# Refining a minibinder against tRNA(His) guanylyltransferase

The surface covered by this 65-residue helical minibinder lies on tRNA(His) guanylyltransferase from Methanomicrobiales, where helices and loops present a mix of aromatic, aliphatic and charged side chains. All structures and binding outcomes here are computed, and none comes from an experiment.

Target sequence: MKDREIFAGLSTTVPFVLRLDGRSFHRFSKDRYKKPYDKVFSDAMVKTARALVTDSGLSPSFAYTFSDEISLYVPAPVFDCRVEKLASVSAAFAASAFTLYAGASEPLAFDARVIPIEEGLFPAYLSWRQAEAWRNHMNGYAQKILQDEGVSPTNAQKQLDGMNAAALHEFAFSRGVNLALTPAWERRGICIYRDVVMRDGYNPIKDEKVSVERTIAVIDEDVPLFKSPEGTAWVLSKIR

Starting binder: MKFDLTLEELNELIYYLGIGIYDDEYDVFEVLKDRGFDVESMSELEALFDKLIDQYYEQKKEEKK

Each variant is compared with the parent sequence, the best design up to that point.

## Helix 1 and its neighbours

The first variant, I14Y with Y22W in binder helix 1, comes out behind in the prediction. In the parent sequence, Ile14 rests on target Ala180 and Leu181, while Tyr22 meets target Trp134 and Leu225 and hydrogen-bonds to Arg187 and Arg188. The larger rings may fit poorly, but the variant cannot be placed reliably enough to tell.

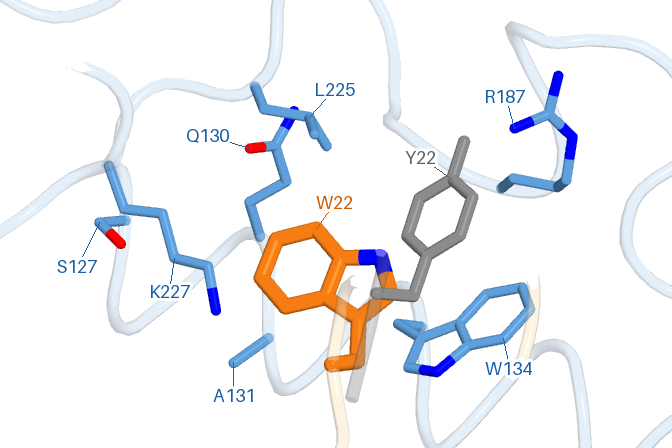
Y22W near target Trp134, Arg187 and Leu225, with the old side chain gray, the new one orange and the target's residues blue. Only one of the repeated predictions is pictured each time, with dashes for its possible hydrogen bonds; the discussion ignores those that don't recur across predictions.

Pairing I14M with I21N also scores below the parent sequence. Methionine lengthens position 14, and asparagine puts a polar group at position 21, whose backbone bonds to target Lys227 in the parent. With no dependable model of this complex, the cause stays open.

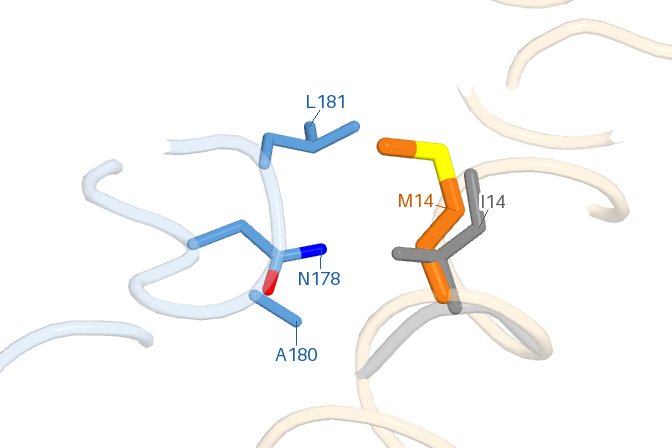
I14M, laid onto the parent's pose, beside target Asn178, Ala180 and Leu181.

Y15W with E25K leaves predicted binding about the same, so neither is kept. Like tyrosine, binder Trp15 lies against target Glu170 and Phe173, and it bonds to the His169 backbone. In the binder's adjoining loop, Lys25 gives up glutamate's contact with target Ala166, and Asp23 loses its bond to target Trp134.

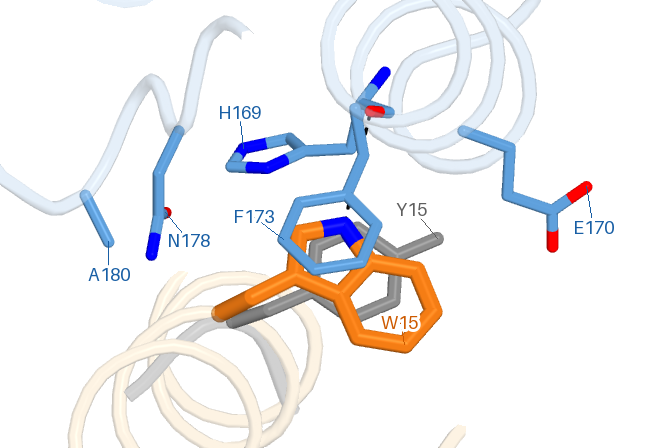
Y15W beside target His169, Glu170 and Phe173.

For I14T with S43D, the predicted effect is positive, and both enter the parent sequence. Binder Thr14 still touches target Leu181 and adds a hydrogen bond to Asn178. In helix 3, Ser43 simply touched target Glu230, whereas Asp43 also meets Pro229 and bonds to Ser228 and the Glu230 backbone. These gains seem to outweigh the neighbouring negative charges and the hydrogen bonds lost by binder Tyr22 and Asp23.

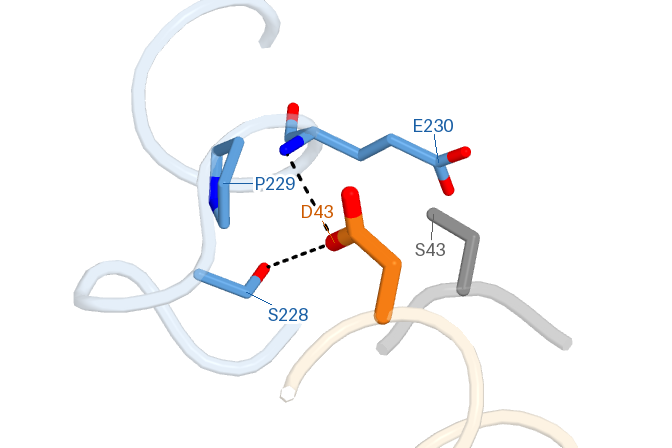
S43D beside target Ser228, Pro229 and Glu230.

## Around target Trp134 and Lys227

E12A with M42R falls far behind in the prediction. Binder Glu12 only grazed target Phe173, while Met42 lay against target Lys227 and Ser228. An arginine there might be repelled by the lysine, though the variant's position is too uncertain to confirm this.

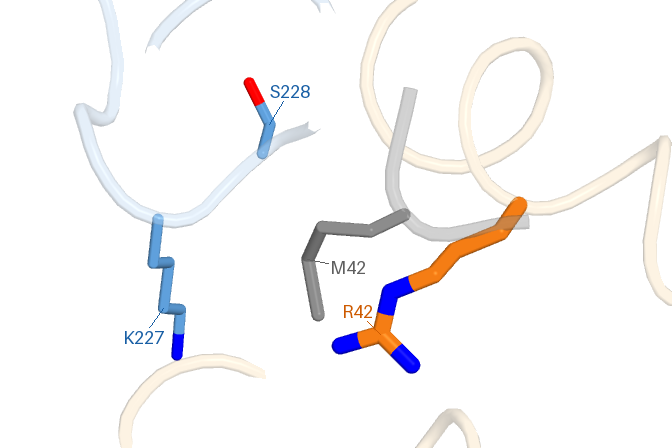
M42R, superimposed on the parent's pose, near target Lys227 and Ser228.

The variant combining Y22T, F29Y and M42L is far more likely to bind, by the model, and becomes the parent sequence. Binder Thr22 keeps contact with target Trp134, exchanges Leu225 for Met138 and hydrogen-bonds to His169. Binder Leu42 adds target Leu225 to methionine's contacts, while Tyr29 in helix 2, like the phenylalanine before it, has no lasting target partner.

Nearby, binder Ile21 now reaches target Trp134, and binder Asp23 meets target Ala165 and bonds to the Ala166 backbone. The smaller residue at 22 may let this stretch settle closer, but no single substitution can take the credit.

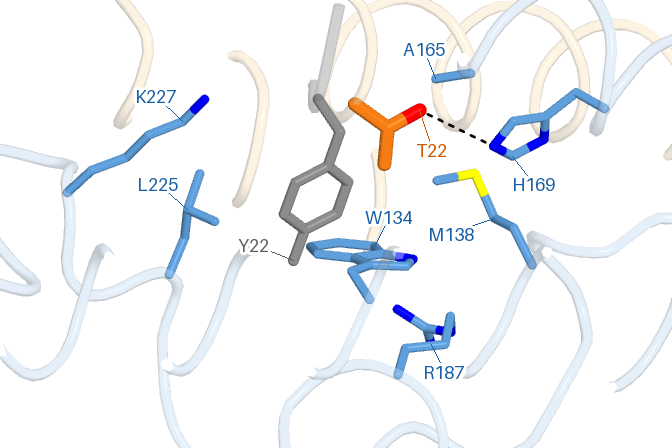
Y22T among target Trp134, Met138, His169 and Leu225.

N11E with L42Y scores far below the parent sequence. Binder Glu11 retains the backbone bond to target Asn178 but loses the one made by asparagine's side chain, perhaps because a carboxylate cannot donate a hydrogen bond. Binder Tyr42 touches the same residues as leucine, while the Ile21 backbone lets go of target Lys227. Either substitution could be responsible.

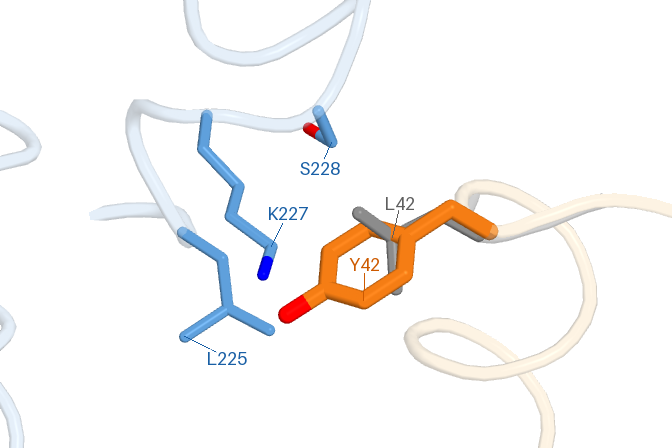
L42Y beside target Leu225, Lys227 and Ser228.

## The target surface from Asn164 to Leu181

Together, N11V, T14S and Y15L have a strongly negative predicted effect. No trustworthy complex emerges, but valine lacks the amide that bonded to target Asn178, serine drops a methyl group near Leu181, and leucine removes the ring that covered His169, Glu170 and Phe173. This plausibly loosens helix 1 at several points.

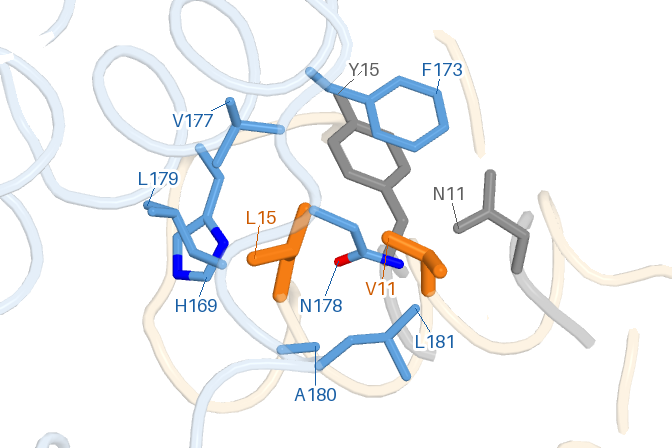
Y15L and N11V, laid onto the parent's pose, near target His169, Phe173 and Asn178.

D23N with Y56F comes out behind in the prediction. Binder Asn23 only brushes target Asn164, Ala165 and Ala166, losing aspartate's bond to the backbone, whereas Phe56 preserves tyrosine's contact with target Leu181. The loop is therefore the likelier cause: a carboxylate suits the exposed backbone NH groups at the start of a helix.

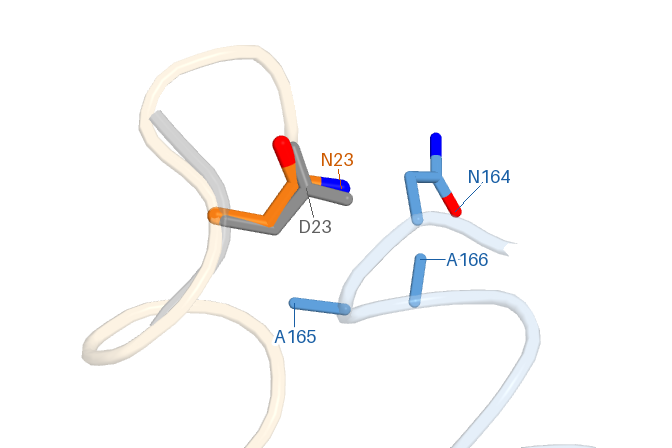
D23N beside target Asn164, Ala165 and Ala166.

With I19Y and I53D, the model finds binding far less likely. In the parent sequence, Ile19 sits against target Ala166 and His169, and Ile53 against target Leu181. The variant has no clear placement, but a charge beside leucine is probably costly, and the ring at 19 may add crowding.

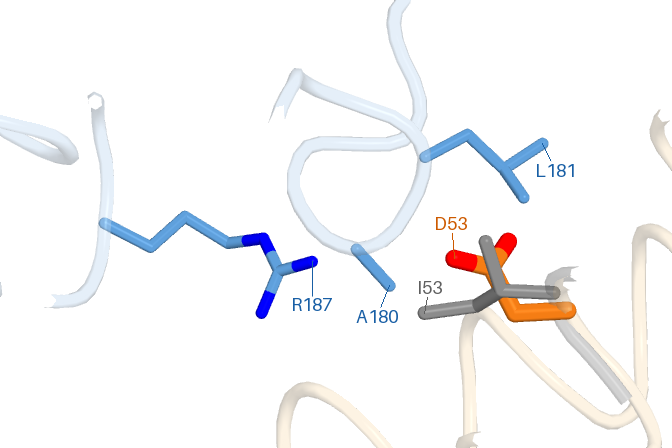
I53D, superimposed on the parent's pose, near target Ala180, Leu181 and Arg187.

T14Y with Y15I likewise scores far below the parent sequence. It replaces the threonine bonded to target Asn178 and the ring lying on target Phe173, and its own contacts are unresolved. Every variant with tyrosine or methionine at 14 does worse, which suggests limited room, although each carries another substitution.

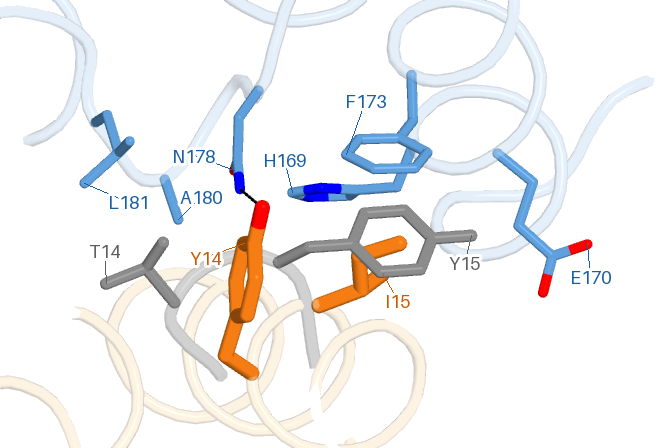
T14Y and Y15I near target His169, Phe173, Asn178 and Leu181.

## Helix 3 and the end of helix 1

F49V with I53Y makes little difference to the prediction and is not carried forward. Binder Val49 gives up phenylalanine's contacts with target Ala180 and Arg187 and just skims Arg188, while Tyr53 maintains the contact with target Leu181. Both positions may be tolerant, or the changes in size may offset each other.

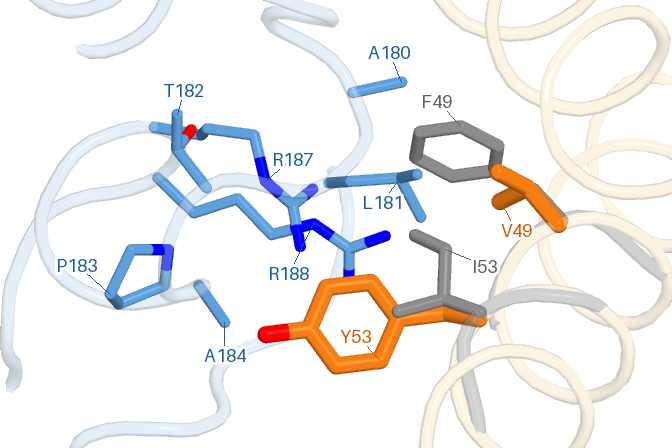
I53Y and F49V near target Ala180, Leu181, Arg187 and Arg188.

The predicted effect of D23H, L42Y and E46S is negative. Binder Glu46 formed a salt bridge with target Arg188 and bonded to the Leu225 backbone, and the short serine does neither. Binder His23 loses the bond to target Ala166, and Tyr42 loses contact with target Leu225. Binder Ile21, Asp43 and Phe49 also shed interactions, so the cost is hard to assign.

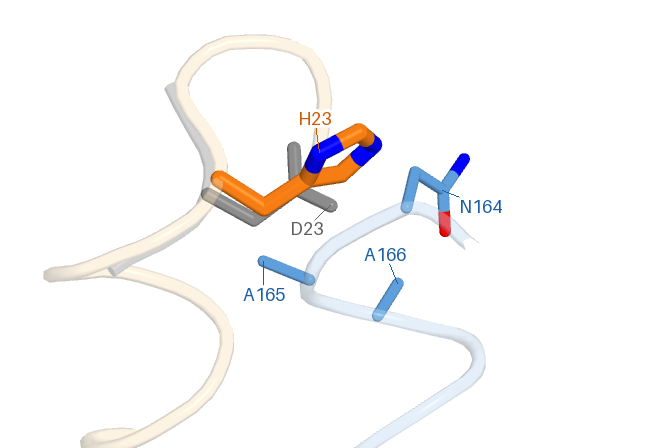
D23H beside target Asn164, Ala165 and Ala166.

A variant carrying I19A, D43N and Y57L lands far behind in the prediction. Binder Ala19 no longer reaches target Ala166, and Leu57 loses tyrosine's hold on target Leu181, including a bond to its backbone. Binder Asn43 keeps aspartate's contacts without the like charge, which points toward positions 19 and 57.

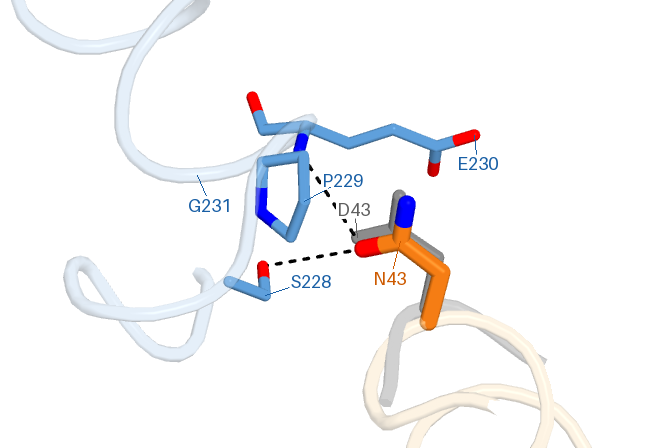
D43N beside target Ser228, Pro229 and Glu230.

F49Q with D50Y scores about level with the parent sequence, which stays unchanged. Binder Phe49's packing and Asp50's salt bridge to target Arg188 give way to hydrogen bonds from both new side chains to that arginine, apparently an even trade.

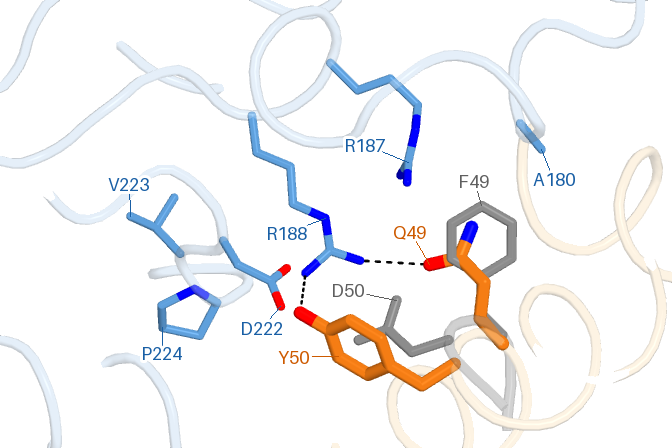
F49Q and D50Y near target Ala180, Arg187 and Arg188.

Combining T22M, D43T and I53L makes binding much less likely, by the model. Binder Met22 reaches target Leu225 and Lys227 but leaves Met138 and His169. Binder Thr43 bonds to target Glu230 but no longer to its backbone or Ser228, and Leu53 makes only glancing contact with target Leu181. Binder Asp23 and Asp50 also lose their polar links, suggesting a broadly disturbed fit.

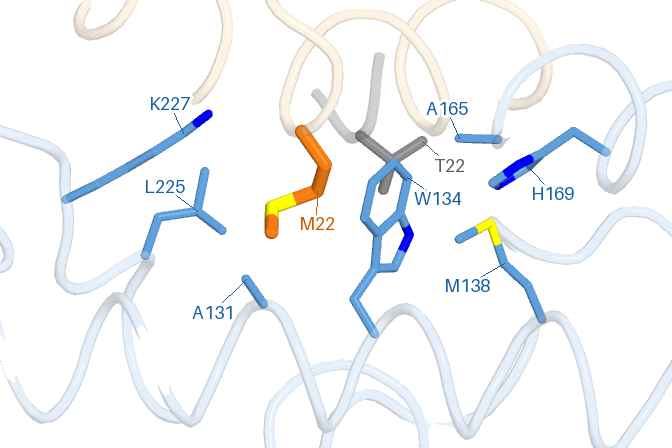
T22M among target Trp134, Met138, His169 and Leu225.

I21L with Y57H comes out ahead in the prediction, and both are kept. Binder Leu21 stays against target Trp134 and Leu225 but lacks the backbone bond to Lys227. Binder His57 preserves the bond to the target's Leu181 backbone with less packing than tyrosine. These contacts do not explain the gain.

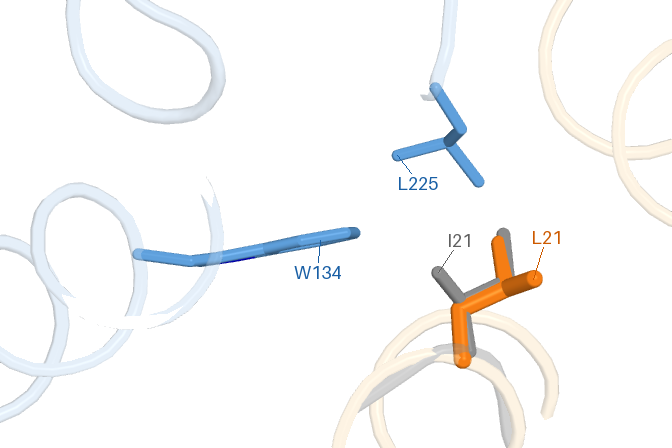
I21L beside target Trp134 and Leu225.

## The whole interface

The best design carries I14T, I21L, Y22T, F29Y, M42L, S43D and Y57H. It scores far above the start, and its interface is predicted with confidence.

Final binder: MKFDLTLEELNELTYYLGIGLTDDEYDVYEVLKDRGFDVESLDELEALFDKLIDQYHEQKKEEKK

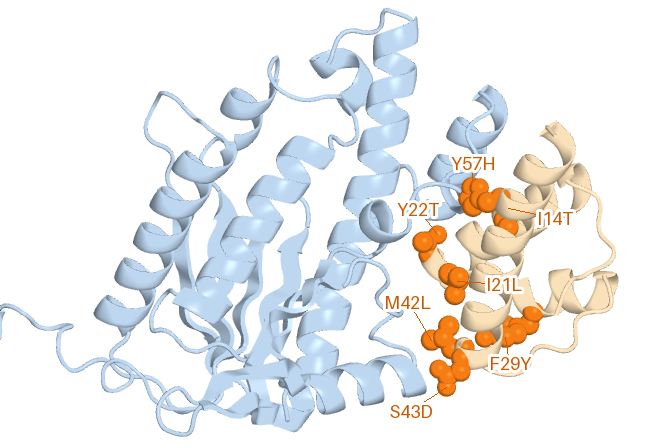
The final complex, with the target pale blue, the binder pale orange and side chains that differ from the start as orange spheres.

Because substitutions come in groups, preferences at single positions are inferences. Along binder helix 1, the predictions favor compact hydrogen-bonding residues, Asn11 and Thr14, facing target Asn178, and an aromatic ring at 15 over target Phe173. They also favor aliphatic side chains at 19 and 21, a small polar Thr22 between target Trp134 and His169, and Asp23 in the loop to bond to the target's Ala166 backbone.

Along binder helix 3, they favor Leu42, Asp43 and Glu46 against the target stretch from Pro224 to Glu230. Target Leu181 appears to want hydrophobic contact from position 53 and a backbone hydrogen-bond partner at 57, while positions 49 and 50 look more flexible. The predictions argue against bulk at 14 or 22, arginine or tyrosine at 42, a charge at 53, and removing either the ring at 15 or the side chains that bond to the target's backbone.